Substitutions in an antibody against a Thioclava spike base protein

The target is a spike base protein of the RCAP_Rcc01079 family from an unclassified Thioclava, and the sequence may be one domain of it.

Target: MADDYHGITSLTGPALNGFAIAPDDDADLAQVTRGIYLGQGGDLRVTLAGGQTVTFSNIAAGGIHGLRIRRVWASGTTATEMVGLY

Starting antibody Fv: VH: QVQLVESGGNVVQPGRSLRLSCTASGFTFSNYFMHWVRQAPDKGLEWVAIINPDGELQFYADSVKGRFTISRDNSKDTLYLQMNSLRAEDTAVYYCAKVLVVGNYIYGMDVWGQGTTVTVSS VL: DIQMTQSPSTLSASVGDRVTITCRASQSIHRSLAWYQQKPGKAPKLLIYKASKLQSGVPSRFSGSGSGTEFTLTISGLQPDDFATYYCQQYFDGYTFGQGTKVEIK

Co-folded model of the target and the binder:
């Protein structure tokens, strides 16, 4: 089941995997997210898969934000306890 | 142990197409971003394209956009470069390269193949 | 595009010398920079990533420094194995290489 499922996963489907994110100004994530969870809200500065760098002010904690994130910046990010989903 | 082997380089006329392959072994291919990089005779390195682990996202150098397509088949541990509308300036050794991963981040290119030679001439 | 300019293009040095190669970015790339060594007929070899982090298996005589727009690769105590061409490469936005610096034996 698990091995066969890898080959059938929809590109538009829900995330299958998660990882802890530590913001870093100097490198892209090893996986481009489909969503991000925040344990504590605040500002979130990211580069999206489309190449744009944006800052979300006062982004809410406790939910999943459907963002395709390539990089989470340490500078400009005050949100914490992040989980990337992909 | 970790190895990349390119193939498919050839001599072709301008305007023709060519497909390069890069077979990976010794690591879990489907976990890694992969690059193509080229080097014209007696010239420096030029980045060509990158593809993400699941193959969903691709990015290209401006010099090849619209003509080249990077793709992968994770069931065969193989990376591809489809090169259409070839020009004399595409003449180069083409390398595939694996991205270095440290923690949850990517950096430079830590493993390279031996290269395959593409010559575009009349 | 972020342009990467290396200097010098060629440098002659003797075994034991300290050599310094510079790389300048056309805009800030923070520390998203790698250095590679390439010998004739061979694929490049990664030396340094994140501007200053030494890749596994690379001799400690290699070191990198810099951030923003100015970067250096230093070889302290040049060895015969170090005569090669060196490239910097940014991975901040795109993946642009510098034009290379050839280190030749004097």
């Amino acid at each position: 089941m698990a091995d066969d499922y890898h080959g059938i996963t929809s590109l538009t489907g829900p995330a299958l995997n998660g990882f802890a994110i530590a913001p870093d100004d100097d490198a892209d994530l090893a996986q481009v997210t489909r969503g991000i969870y925040l344990g504590q809200g605040g500002d979130l500065r990211v580069t999206l898969a489309g190449g744009q760098t944006v800052t979300f002010s006062n982004i809410a904690a406790g939910g999943i934000h459907g963002l395709r994130i390539r990089r989470v910046w340490a500078s400009g990010t005050t949100a914490t306890e992040m989980v990337g989903l992909y | 142990q970790v190895q990349l082997v390119e193939s498919g380089g050839n001599v072709v006329q301008p305007g023709r197409s060519l497909r390069l392959s890069c077979t990976a072994s010794g690591f879990t291919f489907s976990n890694y971003f992969m690059h193509w990089v080229r080097q014209a005779p007696d010239k420096g390195l030029e980045w060509v394209a990158i593809i993400n682990p699941d193959g969903e996202l691709q990015f290209y150098a401006d010099s090849v956009k619209g003509r080249f397509t990077i793709s992968r088949d994770n069931s065969k541990d193989t990376l591809y470069l489809q090169m259409n509308s070839l020009r004399a300036e595409d003449t180069a050794v083409y390398y595939c390269a694996k991205v270095l991963v440290v923690g949850n981040y990517i950096y430079g290119m830590d493993v390279w193949g031996q290269g395959t030679t593409v010559t575009v001439s009349s | 595009d972020i342009q990467m300019t290396q200097s010098p293009s060629t440098l002659s040095a003797s075994v034991g010398d300290r050599v310094t190669i510079t790389c300048r970015a056309s805009q800030s790339i923070h520390r998203s920079l790698a250095w590679y060594q390439q010998k004739p007929g061979k694929a490049p070899k990664l030396l340094i990533y994140k501007a200053s982090k030494l890749q596994s298996g690379v001799p400690s005589r290699f070191s990198g420094s810099g951030s923003g727009t100015e970067f250096t690769l230093t070889i302290s105590g040049l060895q015969p194995d170090d005569f090669a061409t060196y490239y910097c490469q940014q991975y901040f936005d795109g993946y642009t290489f510098g034009q290379g610096t050839k280190v030749e034996i004097k």

The site centres on an aspartate-rich target loop from Ala22 to Val32, bordered by Phe19, Trp73 and several arginines. Binder residues are marked heavy or light and numbered sequentially along each chain. Each candidate is compared with the template, the best design so far. All structures and outcomes here are computed predictions, unverified by experiment.

Would heavy p.Pro53Phe with light p.Arg31Tyr and p.Tyr91Ala strengthen the binder's grip?

Result: No, the predicted grip is far weaker. In the template, heavy Pro53 rests against target Gln31, light Arg31 forms a salt bridge with target Asp26, and light Tyr91 only grazes the site. The candidate cannot be placed reliably, so lost charge pairing and added bulk are only possible causes.

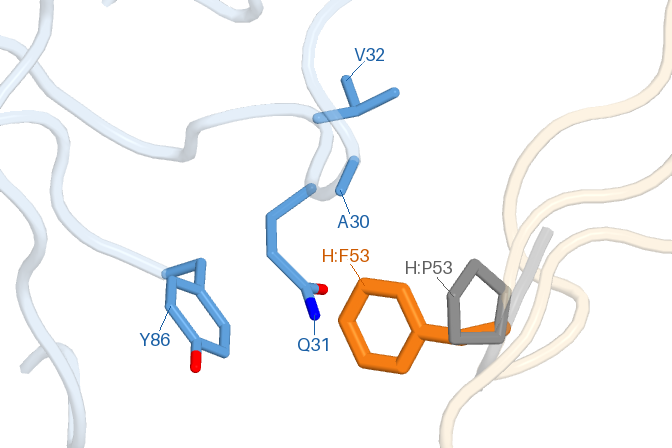
Heavy p.Pro53Phe is shown near target Ala30, Gln31 and Val32, with the old side chain gray, the new one orange and target residues blue. Only one of the repeated predictions is pictured each time, with dashes for its possible hydrogen bonds; the description keeps to bonds found in a majority of the models.

Do heavy p.Asn104Arg and p.Ile106Phe help or harm binding?

Result: They greatly harm predicted binding. These CDR-H3 positions form backbone-to-backbone hydrogen bonds with target Ala30 and Asp28, respectively. Larger side chains may prevent that close approach, though no dependable pose emerges to show it.

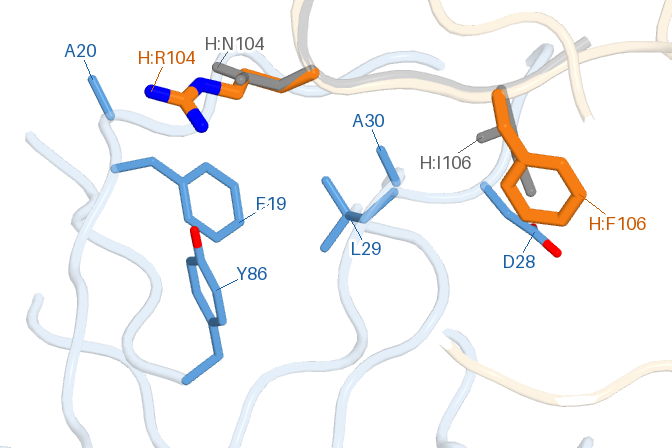
Heavy p.Asn104Arg and p.Ile106Phe appear with target Phe19, Asp28 and Ala30.

If you tried heavy p.Ile106Val, what would you anticipate?

Result: Essentially no predicted change. Valine keeps the backbone bond to target Asp28 and the packing against Asp28 and Ala30, so isoleucine's extra carbon seems dispensable. The template stays.

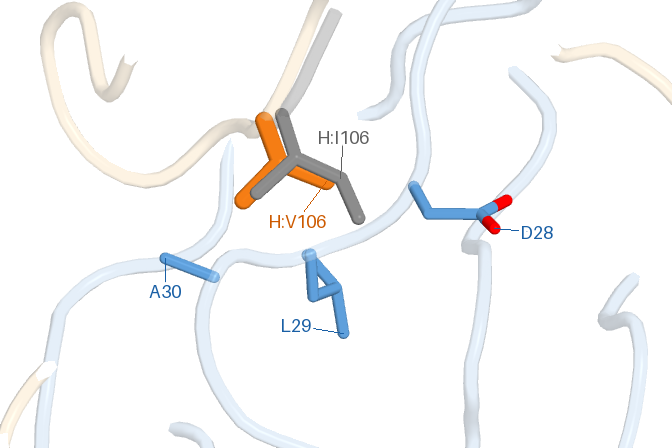
Heavy p.Ile106Val appears with target Asp28, Leu29 and Ala30.

What are light p.Arg31Asn, p.Ser32Tyr and p.Lys50Tyr likely to do to binding?

Result: They are predicted to diminish it sharply. Light Arg31 and Lys50 pair with target Asp26 and Asp24, while light Ser32 bonds to the Asp26 backbone. The new arrangement is uncertain, but neutral replacements, including bulky rings, plausibly suit this acidic loop less well.

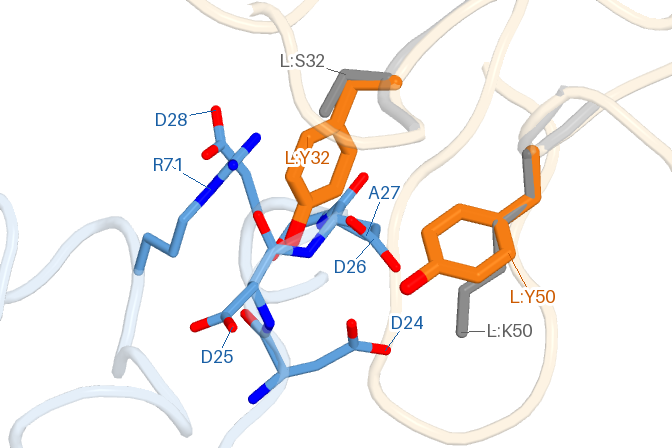
Light p.Ser32Tyr and p.Lys50Tyr are laid onto the template's pose near target Asp24, Asp26 and Arg71.

Will heavy p.Tyr105Trp let the binder engage more strongly?

Result: No, about as strongly in the model. Tryptophan still lies against target Asp24, Ala27 and Leu29, but trades a hydrogen bond to the Ala22 backbone for packing. Light Phe92 gains a backbone hydrogen bond to target Arg70. These changes may offset one another, and tyrosine stays.

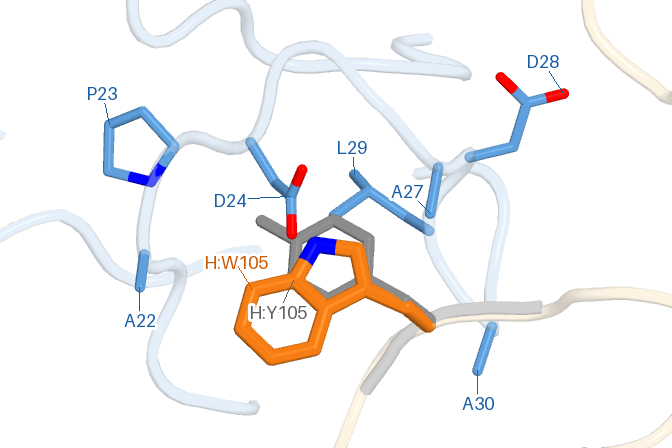
Heavy p.Tyr105Trp appears with target Ala22, Asp24, Ala27 and Leu29.

Would heavy p.Phe33Leu and p.Asn104Ser with light p.Arg31Asn strengthen the grip?

Result: No, the modelled grip weakens greatly. The substitutions remove a ring resting on target Ala30, shorten the side chain meeting target Phe19 and Ala20, and neutralize a partner of target Asp26. With no trustworthy pose, their shares of the loss are unclear.

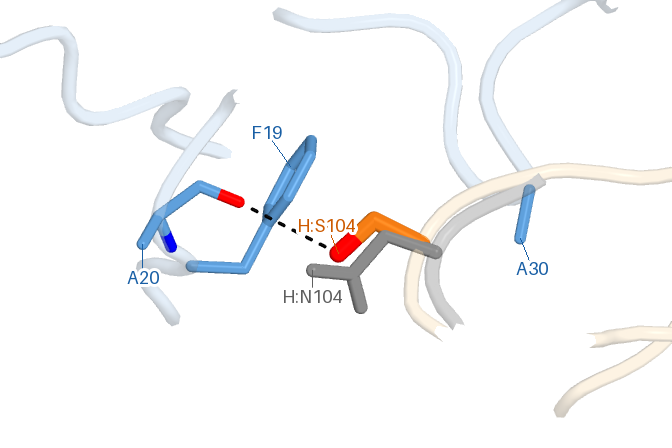
Heavy p.Asn104Ser appears with target Phe19, Ala20 and Ala30.

Does heavy p.Phe33Ile help or harm binding?

Result: It severely harms predicted binding. Replacing this CDR-H1 ring alone leaves the binder without a reliable placement. A flat aromatic face may cover small target Ala30 in a way that a branched aliphatic chain cannot.

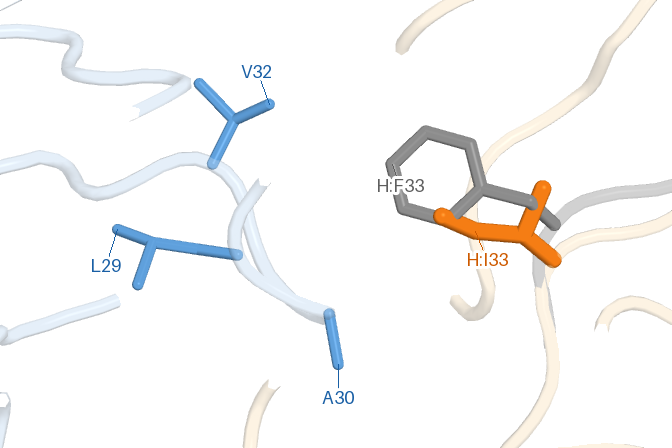
Heavy p.Phe33Ile appears with target Leu29, Ala30 and Val32.

What would you anticipate from heavy p.Leu57Phe and p.Phe59Arg with light p.Ser32Ile?

Result: Essentially no change in computed binding. Heavy Phe57 extends the packing from target Val32 to Ala49 and Arg68. However, heavy Arg59 brings like charge near target Arg70, and light Ile32 exchanges a hydrogen bond for packing at target Asp26. Gains and costs may cancel, and nothing is carried forward.

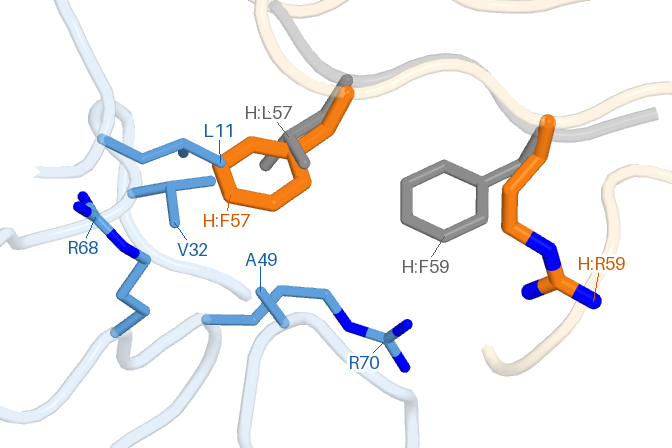
Heavy p.Leu57Phe and p.Phe59Arg appear with target Val32, Ala49, Arg68 and Arg70.

What are heavy p.Phe33Leu and p.Leu57Met likely to do?

Result: A large drop in binding is predicted. The original residues cover target Ala30 and Val32, and their replacements cannot be located with confidence. Losing the heavy Phe33 ring could be enough, judging by isoleucine there, though methionine may contribute.

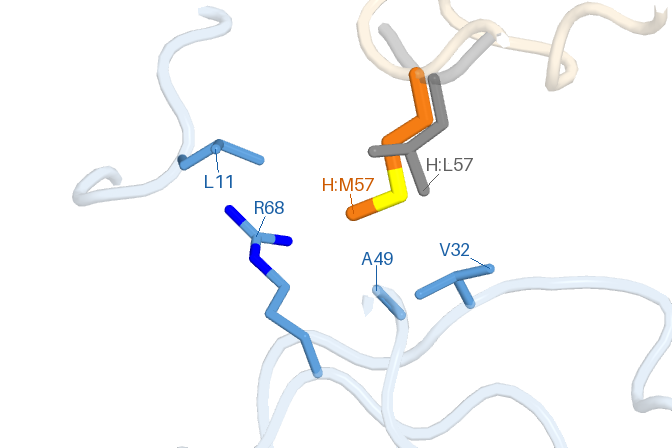
Heavy p.Leu57Met appears with target Val32, Ala49 and Arg68.

Will heavy p.Glu56Gln with light p.Arg31Asn and p.Lys50Tyr make the binder engage more strongly?

Result: No, less strongly in the model. Salt bridges to target Arg34, Arg68, Asp26 and Asp24 give way to hydrogen bonds with Arg68 and Asp26. Light His30 also leaves target Trp73 and bonds to Asp26. Neutral polar groups seem not to make up for complementary charges.

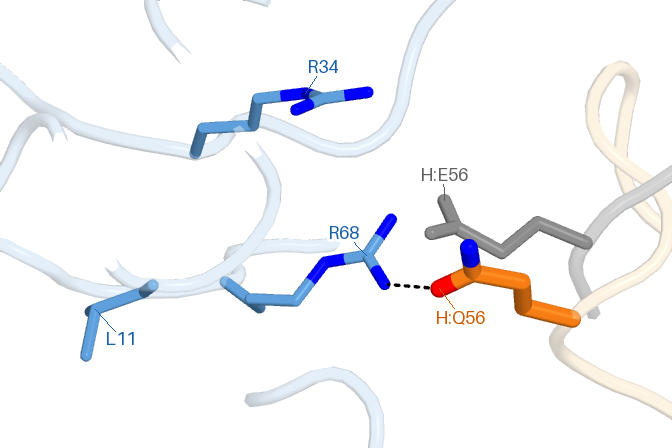
Heavy p.Glu56Gln appears with target Leu11, Arg34 and Arg68.

Would heavy p.Glu56Met and p.Leu57Gln with light p.Tyr91Ser tighten the grip?

Result: No, the predicted grip weakens. Methionine cannot reproduce the salt bridges from heavy Glu56 to target Arg34 and Arg68, and glutamine puts a polar group where leucine met target Val32. Either could matter, but the pose is too uncertain to tell.

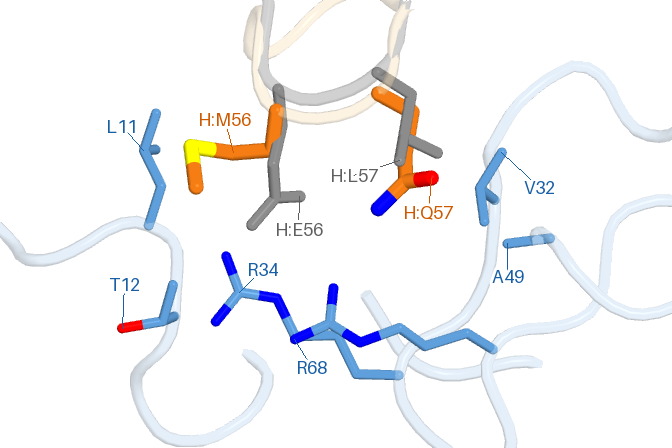
Heavy p.Glu56Met and p.Leu57Gln appear with target Val32, Arg34 and Arg68.

Does heavy p.Phe33Tyr help or harm?

Result: Neither, really, as modelled. Tyrosine only brushes target Leu29, Ala30 and Val32, yet is tolerated where isoleucine is not. Aromatic shape may therefore matter more than tight contact with Ala30. The template keeps phenylalanine.

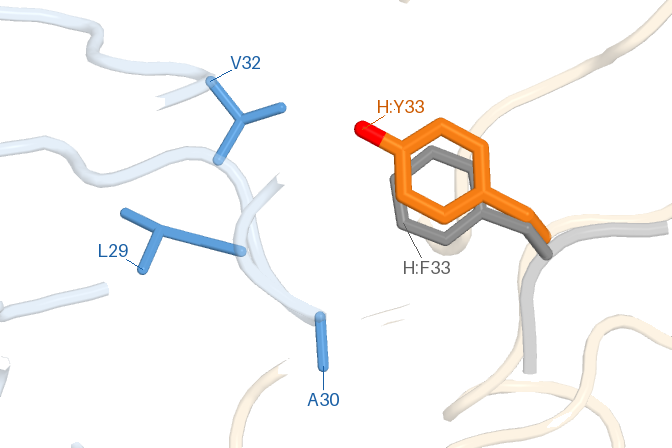
Heavy p.Phe33Tyr appears with target Leu29, Ala30 and Val32.

If you tried heavy p.Tyr105His, what would you expect?

Result: An improvement in predicted binding. Histidine retains the hydrogen bond to the target Ala22 backbone and the contacts with Asp24, Ala27 and Leu29, while adding packing against Ala22. The smaller polar ring may fit more snugly, combining packing with the bond that tryptophan loses. This candidate becomes the template.

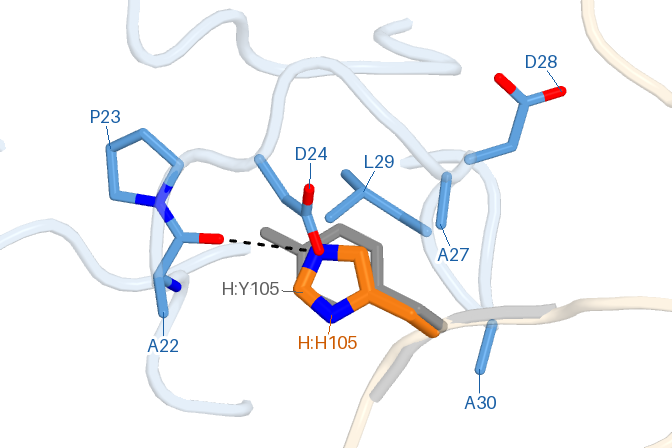
Heavy p.Tyr105His appears with target Ala22, Asp24, Ala27 and Leu29.

What are heavy p.Asn104Thr and p.His105Ser with light p.Arg31Lys likely to do?

Result: They are expected to diminish binding greatly. Heavy Ser105 merely skims the loop that histidine nestles against, heavy Thr104 loses the bond to target Ala20, and light Lys31, though still positive, loses the salt bridge to target Asp26. A new hydrogen bond from heavy Tyr107 to target Asp24 apparently cannot compensate.

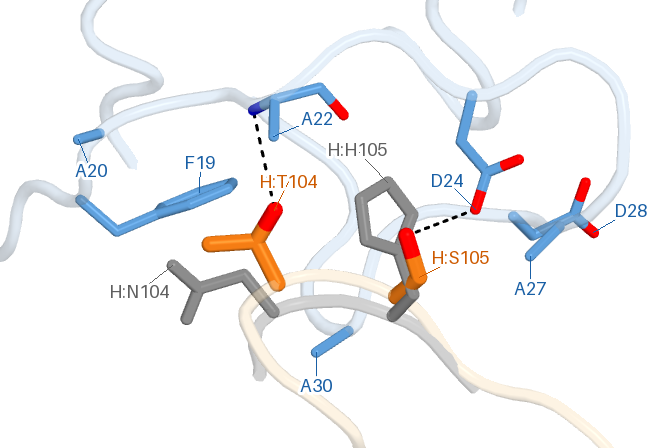
Heavy p.Asn104Thr and p.His105Ser appear with target Phe19, Ala20, Ala22 and Asp24.

Will heavy p.Asn31Glu let the binder engage more strongly?

Result: No, predicted binding is about as strong. Either side chain only grazes target Ala30 and Gln31, so the added charge finds no partner. The template is unchanged.

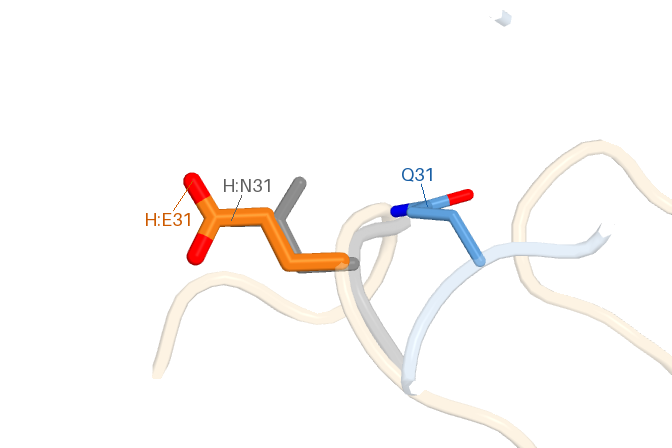
Heavy p.Asn31Glu appears with target Gln31.

Would heavy p.Tyr107Val with light p.Phe92Glu strengthen the grip?

Result: Yes, predicted binding strengthens. Light Glu92 replaces packing against target Arg71 and Trp73 with a salt bridge to Arg71. Heavy Val107 largely withdraws from target Ala27, while light Tyr91 now packs there and bonds through its backbone to Arg71. Heavy Phe33 gains packing at target Val32, and heavy His105 loses it at Ala22. The charge pair is a plausible cause, but neither substitution is tested alone. Both enter the template.

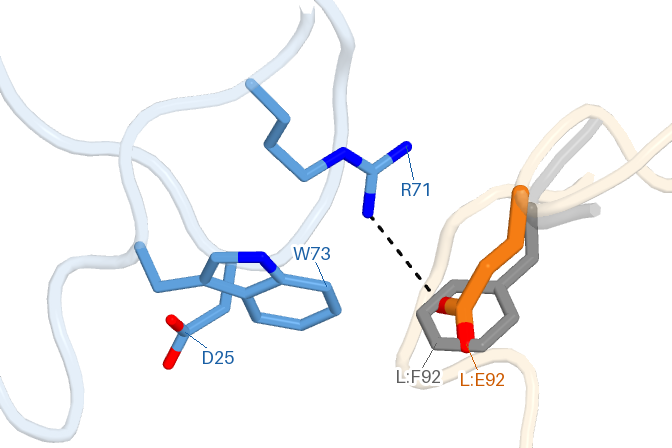
Light p.Phe92Glu appears with target Asp25, Arg71 and Trp73.

Do heavy p.Ile106Arg and light p.Ser32Asp help or harm?

Result: They greatly harm computed binding. Salt bridges form with target Asp28 and Arg71, respectively, but light Asp32 sits near the like charge of target Asp26, whose backbone bonded to serine. The contacts just gained by heavy Phe33 and light Tyr91 also vanish. Repulsion and disturbed packing may outweigh the new pairs.

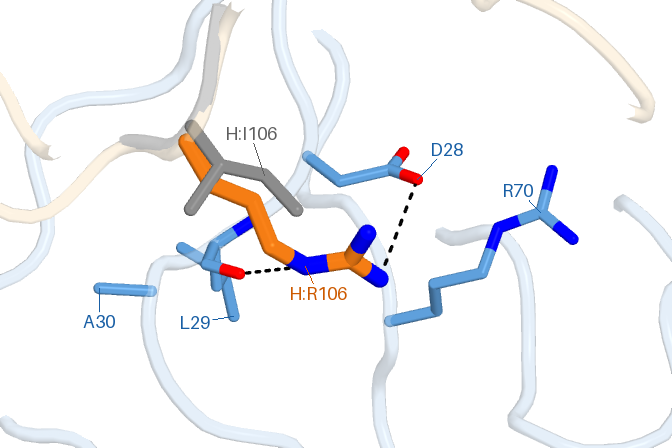
Heavy p.Ile106Arg appears with target Asp28, Leu29 and Ala30.

What would you anticipate from heavy p.Asn104Val with light p.Tyr91Arg and p.Gly94Leu?

Result: A predicted improvement. Heavy Val104 loses the bond to target Ala20 but keeps the backbone bond to Ala30 and the packing against Phe19, which may prefer a nonpolar neighbour. Light Arg91 keeps its backbone bond to target Arg71 but leaves Ala27, and light Leu94, like glycine, makes no lasting contact. Heavy His105 regains packing at target Ala22, while light Lys50 loses it at Asp26. These contacts do not clearly explain the gain. All three substitutions are kept.

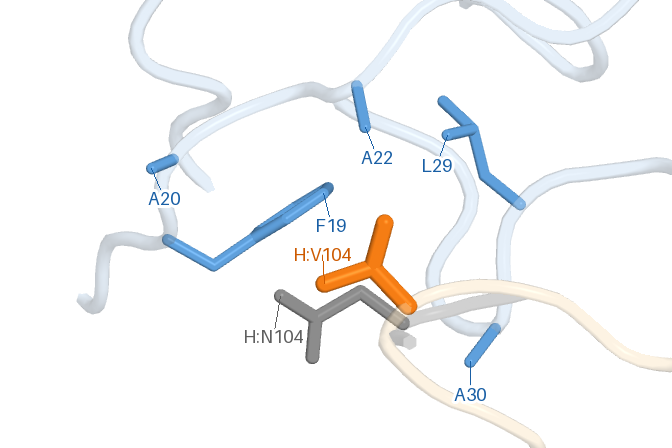
Heavy p.Asn104Val appears with target Phe19, Ala20 and Ala30.

This candidate is the best overall and is predicted to bind far better than the start. It carries heavy p.Asn104Val, p.Tyr105His and p.Tyr107Val with light p.Tyr91Arg, p.Phe92Glu and p.Gly94Leu.

Final design: VH: QVQLVESGGNVVQPGRSLRLSCTASGFTFSNYFMHWVRQAPDKGLEWVAIINPDGELQFYADSVKGRFTISRDNSKDTLYLQMNSLRAEDTAVYYCAKVLVVGVHIVGMDVWGQGTTVTVSS VL: DIQMTQSPSTLSASVGDRVTITCRASQSIHRSLAWYQQKPGKAPKLLIYKASKLQSGVPSRFSGSGSGTEFTLTISGLQPDDFATYYCQQREDLYTFGQGTKVEIK

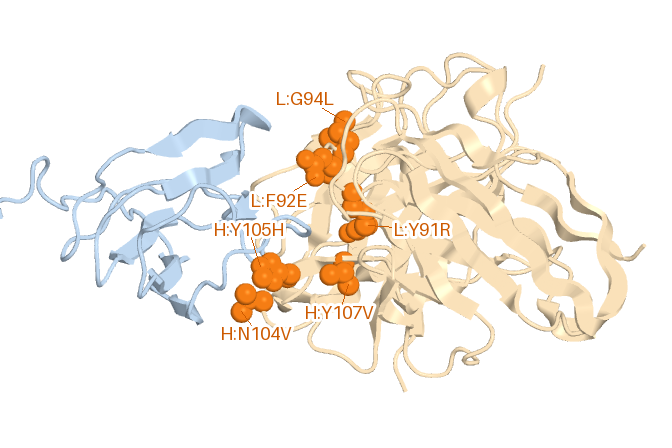
The whole final complex shows the target in pale blue, the binder in pale orange and side chains that differ from the start as orange spheres.

The predictions favor a CDR-H3 whose backbone pairs with target Ala30 and Asp28. That means a compact residue at heavy 104 against target Phe19, a ring at heavy 105, preferably histidine, and isoleucine or valine at heavy 106. Nearby, they favor an aromatic at heavy 33 and a hydrophobic residue at heavy 57 over target Val32.

Around this core, they favor matched charges: heavy Glu56 facing target Arg34 and Arg68, light Glu92 facing target Arg71, and light Arg31 and Lys50 facing target Asp26 and Asp24. They argue against an aliphatic residue at heavy 33. Less certainly, because these changes come in combinations, they also argue against bulk at heavy 104 or 106, serine at heavy 105, neutralizing the charged partners, and an acid at light 32 beside target Asp26.